# Mutating an antibody against a hydrogenase formation chaperone

The target was a HypC/HybG/HupF family hydrogenase formation chaperone from Pseudomonadota: MCLAIPVQVKEVLPGEMARVTLDGVSKVISTALVDDVKPGDYLVLHVGYALAKIEPEEAERTLELIRQAAEGAAA

The starting antibody Fv, numbered sequentially along each chain, was: VH: EVQLVQSGAEVKKPGESLRISCKGSGYISIDDLITWVRQMPGKGLEWMGRIDPSDSDTNYSPSFQGHVTISADKSISTAYLQWSSLKASDTAMYYCARVDGIFPSGFDYWGQGTLVTVSS VL: DIQMTQSPSSLSASVGDRVTITCRASQSIGGMLNWYQQKPGKAPKLLIYAASVLESGVPSRFSGSGSGTDFTLTISSLQPEDFATYYCQQQTISLTWTFGQGTKVEIK

Predicted complex (target, then binder):
């Protein structure tokens, strides 16, 4: 099962690119496949490309599930 | 530290089969892809194809489609490049490299290369 | 299939020179372009990804620019250890990830 990890847009860049963050780590990715990307949007990525936006509530649920799985593994 | 360790150099005759390997160690994520790159003597880099070891999804360069097989065994973090019948023109250095399956990273980790020599 | 064309194929320059290598894609690749350095007998080394993002540990004299079809690698002040061949490479969501033919930089 492939779990799509959401990343959050911090800055829209020229050339259909954006700066995103995950766990405090900043990366530059392509937004060429997704329209109307704005700061604050949550995206799912594949091989450097955003494939889709996710609704903030769904992104936050997914991140919470990931946190819970990581905490359970550590326990 | 992420490392990719390739199998040793090979000397073969035309018509023989060969499988070379690329073993990942260190912090290799299940989301990572492995790619193969050929460099003929004195020539540039040629992308051969890639594999996602998690599901064996594979893409080939049109120049190599049908001429090589790329495979992986995720249980031992190893990717393979295979020929069923080598030709003299297969003489080259072959590199494997890691590609991040989520973020753009380029080919950020490379194996040391496997020299394949095919001669009568 | 996206063709990548580098210019020049080779050049000679002195220590301290500013060196510029260009790469042109046969169709737009946005910002999905990488640059590699390869020294004789060694595996390639990633310098720049996403057109302009410097890989960790790469000296700041290296920089990348461009988007769409036209890209540039610049070495602001050439050093003796920069003798190498440089490759651009597109990494789009296409089925192929093609390299340019390479640019050999020789130090006088």
């Amino acid at each position: 099962m492939c779990l799509a990890i959401p990343v959050q847009v911090k800055e829209v860049l020229p050339g259909e690119m954006a700066r995103v963050t995950l766990d405090g780590v900043s990366k530059v990715i392509s937004t060429a496949l997704v329209d109307d990307v704005k700061p604050g949007d949550y995206l799912v990525l594949h091989v450097g490309y955003a494939l889709a936006k996710i609704e903030p509530e769904e992104a936050e649920r997914t991140l919470e599930l990931i946190r819970q799985a990581a905490e359970g593994a550590a326990a | 530290e992420v490392q990719l360790v390739q199998s040793g150099a090979e000397v073969k005759k035309p018509g023989e089969s060969l499988r070379i390997s690329c073993k990942g160690s260190g912090y290799i994520s299940i989301d990572d892809l492995i790619t193969w790159v050929r460099q003929m003597p004195g020539k540039g880099l040629e992308w051969m194809g890639r594999i996602d070891p998690s599901d064996s999804d594979t893409n080939y360069s049109p120049s190599f489609q049908g001429h090589v097989t790329i495979s992986a065994d995720k249980s031992i973090s190893t990717a393979y490049l295979q020929w069923s019948s080598l030709k003299a023109s297969d003489t080259a250095m072959y590199y494997c490299a890691r590609v991040d399956g989520i973020f753009p990273s380029g080919f950020d980790y490379w194996g040391q290369g496997t020299l394949v020599t095919v001669s009568s | 299939d996206i063709q990548m064309t580098q210019s020049p194929s080779s050049l000679s320059a002195s220590v301290g020179d500013r060196v510029t290598i260009t790469c042109r894609a046969s169709q737009s690749i946005g910002g999905m372009l990488n640059w590699y350095q390869q020294k004789p007998g060694k595996a390639p080394k990633l310098l720049i990804y996403a057109a302009s993002v410097l890989e960790s540990g790469v000296p700041s004299r290296f920089s990348g620019s461009g988007s769409g079809t036209d890209f540039t690698l610049t070495i602001s002040s050439l050093q003796p250890e920069d003798f190498a061949t440089y490759y651009c490479q597109q990494q789009t969501i296409s089925l192929t990830w093609t390299f340019g033919q390479g640019t050999k930089v020789e130090i006088k």

Everything said here about structures and binding comes from computational prediction, not measurement.

## 1. Heavy F103L/P104A

We began in CDR-H3 with heavy F103L/P104A, and predicted affinity rose. F103 had rested against target V7, L22, K27 and L45, whereas leucine kept only K27. Alanine merely grazed target V28, I29 and G48, where proline had packed. Meanwhile heavy I102 reached target I5 and light Y49 reached target K27, although light I93 lost its hydrogen bond to target Y49. Perhaps the smaller residues let the loop settle differently. The pair became the parent sequence.

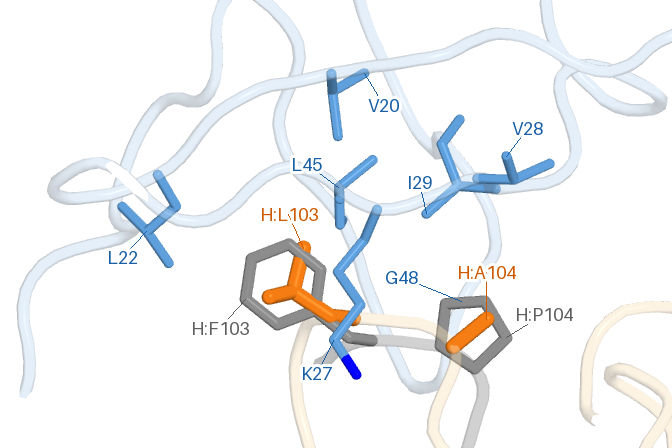
Heavy F103L/P104A near target L22, K27, V28 and L45, with old side chains gray, new ones orange and target residues blue. Throughout, dashed lines are the polar contacts of just the one model drawn; the description keeps to bonds found in a majority of the models.

## 2. Heavy I102L, light T92Y

Heavy I102L with light T92Y underperformed the parent sequence in silico. Leucine kept target L45 and the backbone hydrogen bond to G48 but lost I5. In CDR-L3, tyrosine only brushed target Y49, as threonine had. Light Y49 and V53 also let go of target K27 and V28, and these losses may have outweighed gains elsewhere.

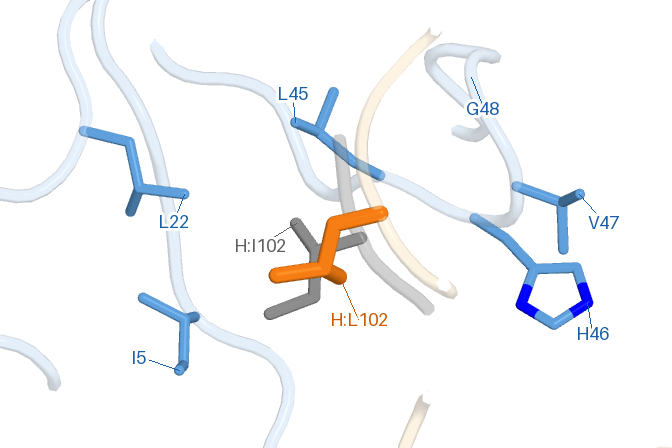
Heavy I102L beside target I5, L45 and G48.

## 3. Heavy I102K, light A50R

Heavy I102K with light A50R, in CDR-L2, was predicted to be neutral, so the parent stayed. Lysine gave up packing on target I5 and L45 but bonded through its backbone to both V47 and G48. Arginine kept target V28, hydrogen-bonded to its backbone and reached M17. Gains and losses may have cancelled.

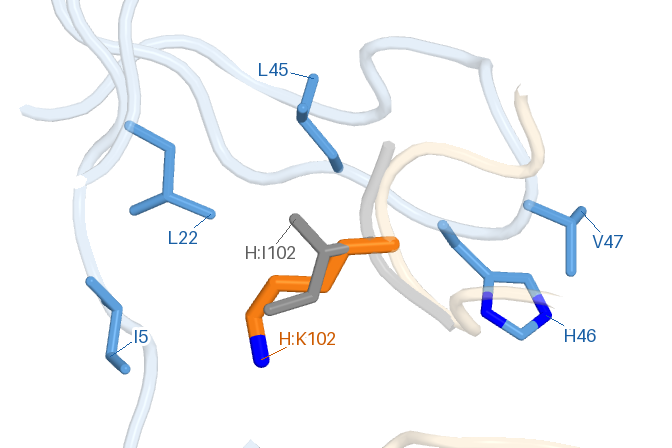
Heavy I102K near target I5, L45 and V47.

## 4. Heavy G101E, light Y49L

Predicted affinity fell with heavy G101E and light Y49L. In CDR-H3, glutamate preserved glycine's backbone bond to target V47 and added packing on H46. At the light framework position, however, leucine lost the tyrosine's contact with target K27. That loss was a plausible cause, though replacing a flexible glycine could also have cost something.

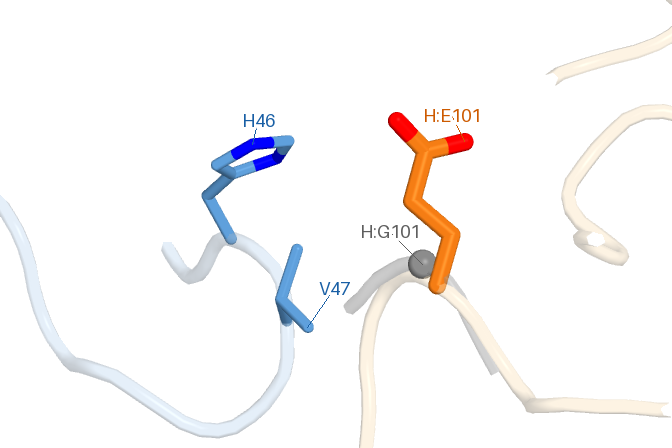
Heavy G101E beside target H46 and V47.

## 5. Heavy D31R

Heavy D31R, in CDR-H1, raised predicted affinity sharply and was carried forward. Aspartate had only skimmed target I5, and arginine only skimmed L22 and D23. The clearer changes came in CDR-H3, where heavy I102 gained packing on target L22 and a backbone bond to V47, and heavy A104 packed on V47. Exchanging negative for positive charge near target D23 may have helped, although no salt bridge appeared.

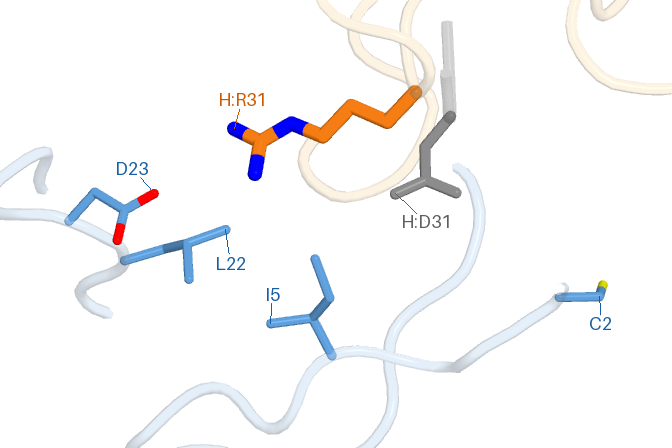
Heavy D31R near target I5, L22 and D23.

## 6. Heavy L33I, light Y49F

Heavy L33I with light Y49F was predicted to be severely damaging, and the complex could not be modelled reliably. L33, in CDR-H1, had scarcely met target V47. Light Y49 by now packed on target K27 and V28 and hydrogen-bonded to the V28 backbone. Phenylalanine lacks the hydroxyl for that bond, a possible explanation that the paired mutation left unproven.

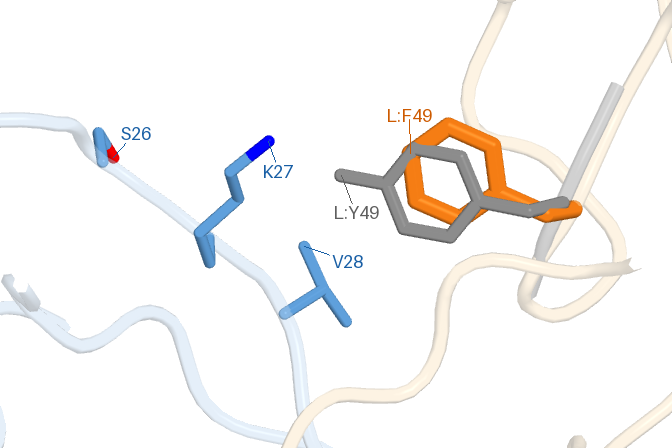
Light Y49F with target S26, K27 and V28.

## 7. Light Q91Y/L95A

In CDR-L3, light Q91Y/L95A was predicted to be beneficial and gave us a new parent sequence. Tyrosine, like glutamine, hardly reached target Y49, and alanine lost the leucine's packing on V47. Yet light M32 gained target M17, and the light I93 backbone regained its bond to target Y49. The benefit therefore seemed indirect, and we could not assign it to either mutation.

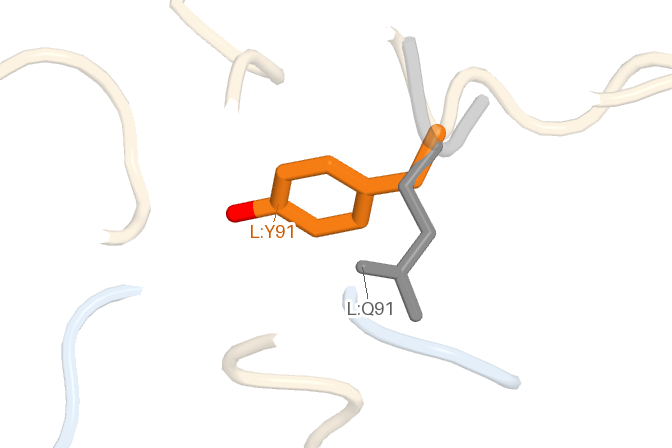
Light Q91Y, with no target residue close enough to be drawn.

## 8. Heavy R31W

With heavy R31W, predicted affinity dropped. Tryptophan packed on target I5, which arginine had only grazed, so added contact was not enough. Together with round 5, this suggested that the position favored a positive, flexible side chain over an acidic or aromatic one.

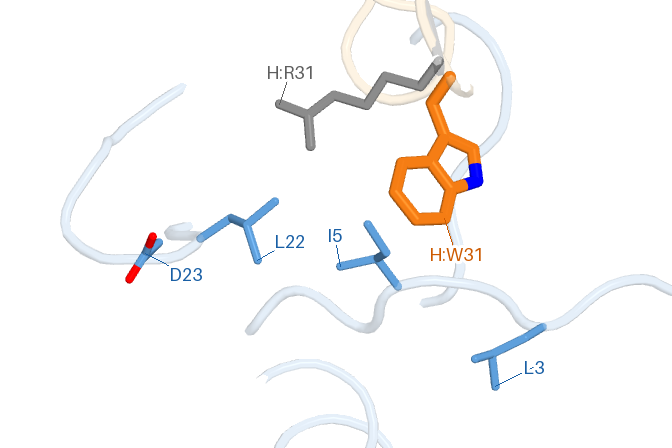
Heavy R31W near target I5, L22 and D23.

## 9. Heavy I102D/L103F

Heavy I102D/L103F was predicted to be tolerated but brought no gain, and the parent stood. Aspartate lost target I5 while keeping L45 and the backbone bonds to V47 and G48. Phenylalanine added target V7 and L45 to K27, possibly offsetting a charge placed beside nonpolar residues. As in round 3, the backbone bonds at heavy 102 coexisted with a charged side chain.

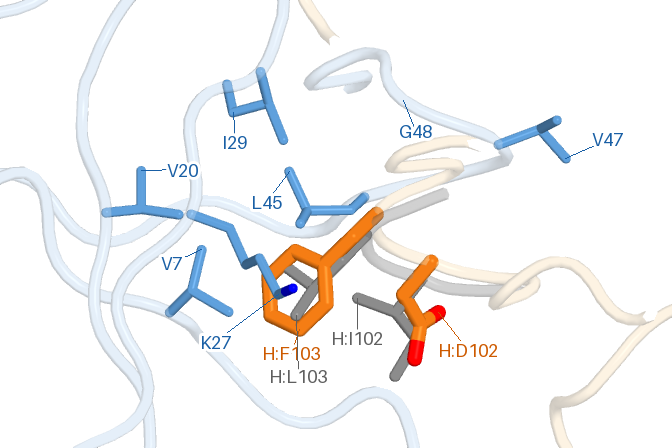
Heavy I102D/L103F near target V7, K27, L45, V47 and G48.

## 10. Heavy A104P

Restoring proline with heavy A104P was predicted to be strongly deleterious. Proline packed on target G48 as well as alanine's partner V47, but heavy I102 lost its backbone bond to V47. The rigid ring probably constrained the loop unfavorably, which hinted that its removal had contributed in round 1.

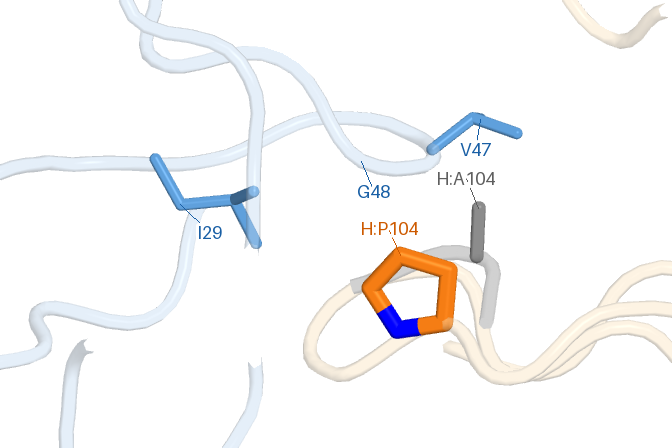
Heavy A104P near target I29, V47 and G48, with the old binder laid onto the new pose.

## 11. Heavy S105E, light T92S

Heavy S105E with light T92S underperformed in silico. In CDR-H3, glutamate kept serine's packing on target K27 and added a salt bridge, but light Y49 lost its contact with that lysine. Light 92 still only brushed target Y49. An exposed salt bridge often yields little, and this one may not have repaid the lost aromatic packing.

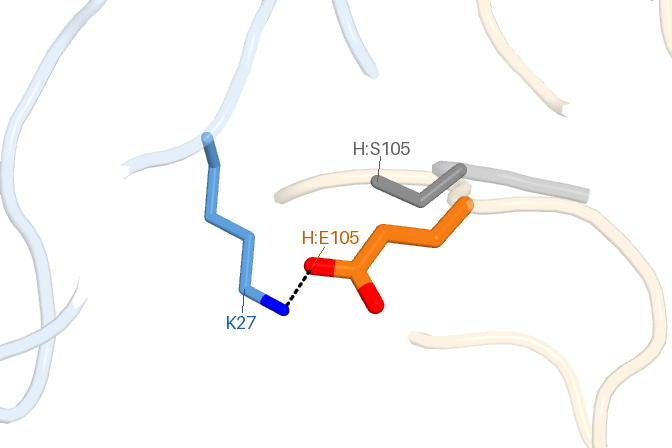
Heavy S105E beside target K27.

## 12. Light I93P

Predicted affinity fell steeply with light I93P. Proline still packed on target Y49, but the hydrogen bond from this CDR-L3 backbone vanished. Proline has no amide hydrogen to donate and also restricts loop shape, so either property could have been responsible.

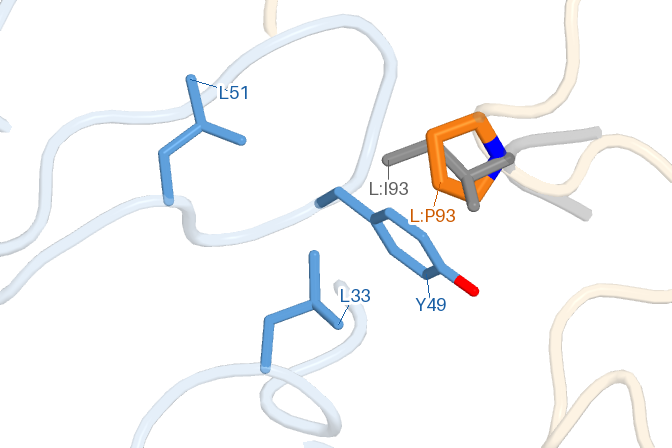
Light I93P near target L33, Y49 and L51.

## 13. Light Y49I/Y91N

Light Y49I/Y91N was predicted to be very harmful and left no dependable model of the complex. Isoleucine offered neither the ring nor the hydroxyl with which light Y49 had engaged target K27 and V28. Light Y91 had made little target contact, but replacing it might have unsettled CDR-L3.

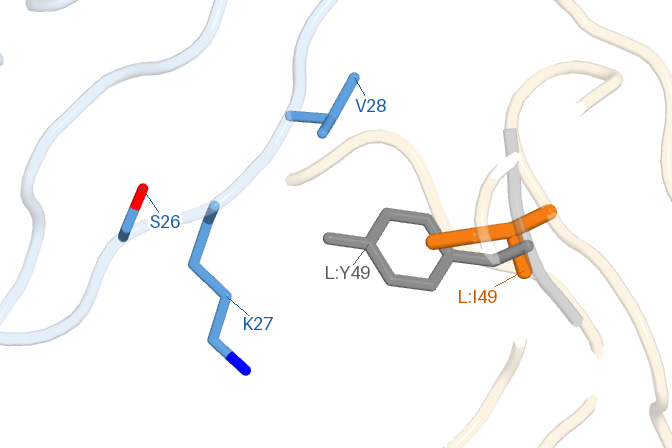
Light Y49I with target S26, K27 and V28.

## 14. Heavy D100A/L103D

In CDR-H3, heavy D100A/L103D underperformed by a wide margin in silico. Alanine lost the faint contact with target V47. Aspartate at 103 formed a salt bridge with target K27 and a backbone bond to G48, but heavy I102 lost its bonds to both V47 and G48. The loop appeared to have shifted, at a cost the new charge pair did not cover.

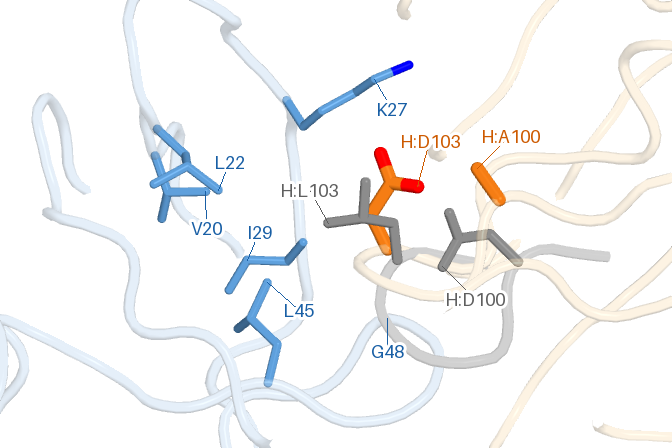
Heavy D100A/L103D near target K27, L45 and G48.

## 15. Heavy G101N/I102W

Heavy G101N/I102W brought a large fall in predicted affinity. Asparagine hydrogen-bonded to target H46 and the V47 backbone, and tryptophan kept I5 but lost L45. All the backbone-to-backbone bonds from these two positions disappeared, perhaps because the bulkier residues kept the main chains apart.

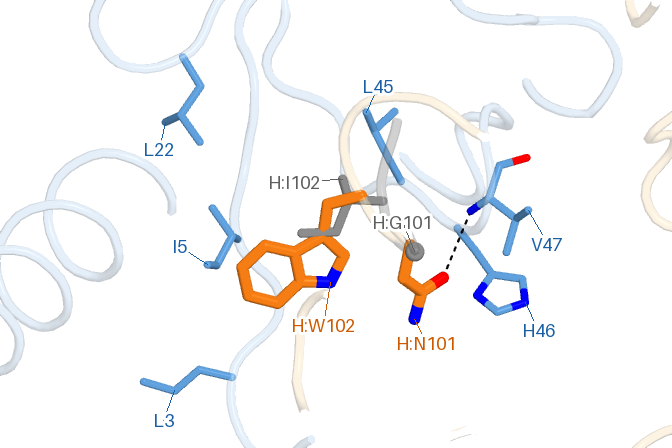
Heavy G101N/I102W near target I5, L45, H46 and V47.

## 16. Heavy I102S, light M32L

Heavy I102S with light M32L was predicted to be highly damaging, and the antibody could not be placed with confidence. Serine removed most of the side chain that had covered target I5 and L45. In CDR-L1, branched leucine may have fitted poorly where flexible methionine had spanned target M17, S30, G48 and Y49. Either mutation could have been responsible.

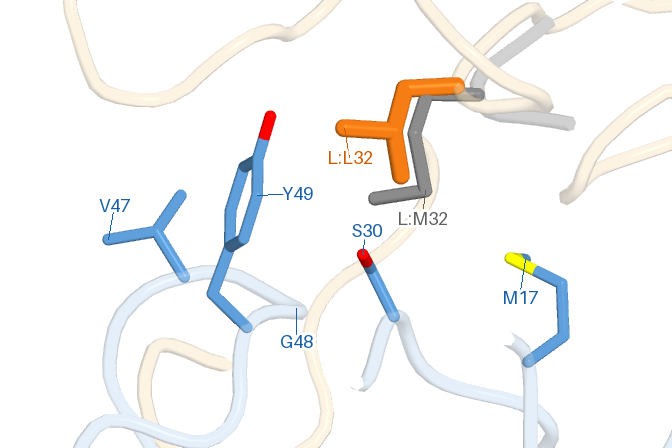
Light M32L with target M17, S30, G48 and Y49.

## 17. Heavy L103Q

Heavy L103Q lowered predicted affinity greatly. Glutamine kept target K27 and hydrogen-bonded to the V28 backbone, but heavy I102 lost L45 and its bond to V47, and heavy S105 left K27. As in round 14, a polar residue here found a new partner while its neighbor's contacts weakened, suggesting that it pulled the loop out of place.

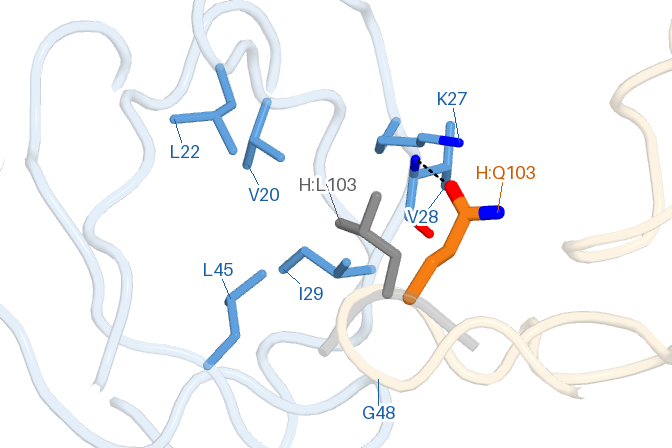
Heavy L103Q near target K27, V28 and L45.

## What the predictions favor

The best design came from round 7 and carried heavy D31R/F103L/P104A and light Q91Y/L95A. It far outperformed the start in silico, with a confidently modelled interface. Its sequence was: VH: EVQLVQSGAEVKKPGESLRISCKGSGYISIRDLITWVRQMPGKGLEWMGRIDPSDSDTNYSPSFQGHVTISADKSISTAYLQWSSLKASDTAMYYCARVDGILASGFDYWGQGTLVTVSS VL: DIQMTQSPSSLSASVGDRVTITCRASQSIGGMLNWYQQKPGKAPKLLIYAASVLESGVPSRFSGSGSGTDFTLTISSLQPEDFATYYCQQYTISATWTFGQGTKVEIK

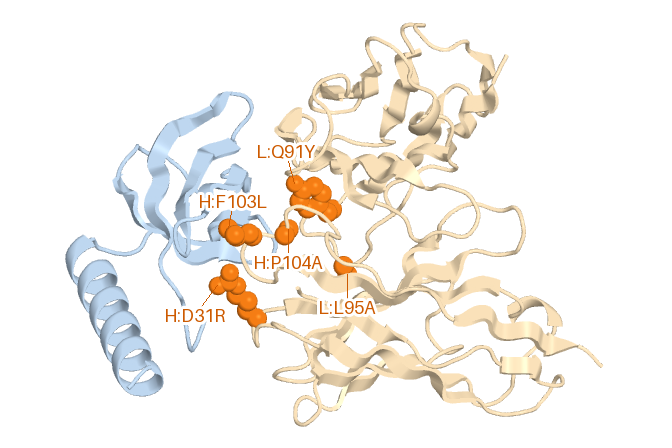
The final complex, with the target pale blue, the binder pale orange and side chains that differ from the start as orange spheres.

The predictions favored a CDR-H3 whose backbone paired with the target loop at V47 and G48. That went with glycine at heavy 101, isoleucine at 102 over target I5 and L45, a nonpolar residue at 103 against target K27, and alanine at 104. Charged residues at 102 were tolerated alongside a second mutation. Arginine was preferred at heavy 31, near target D23.

On the light chain, the models favored tyrosine at 49 against target K27 and V28, although it was only ever replaced in pairs, as was the broadly packed M32. Light I93 supplied packing and a backbone bond to target Y49, with light Y91/A95 helping as a pair. Light A50 and V53 on target V28, light W97 on target V47 and heavy S105 on target K27 completed the interface.

The predictions argued against proline at heavy 104 or light 93, polar residues at heavy 103, and added bulk at heavy 101 and 102 together. New salt bridges to target K27 brought no predicted gain in designs that lost existing packing or backbone bonds.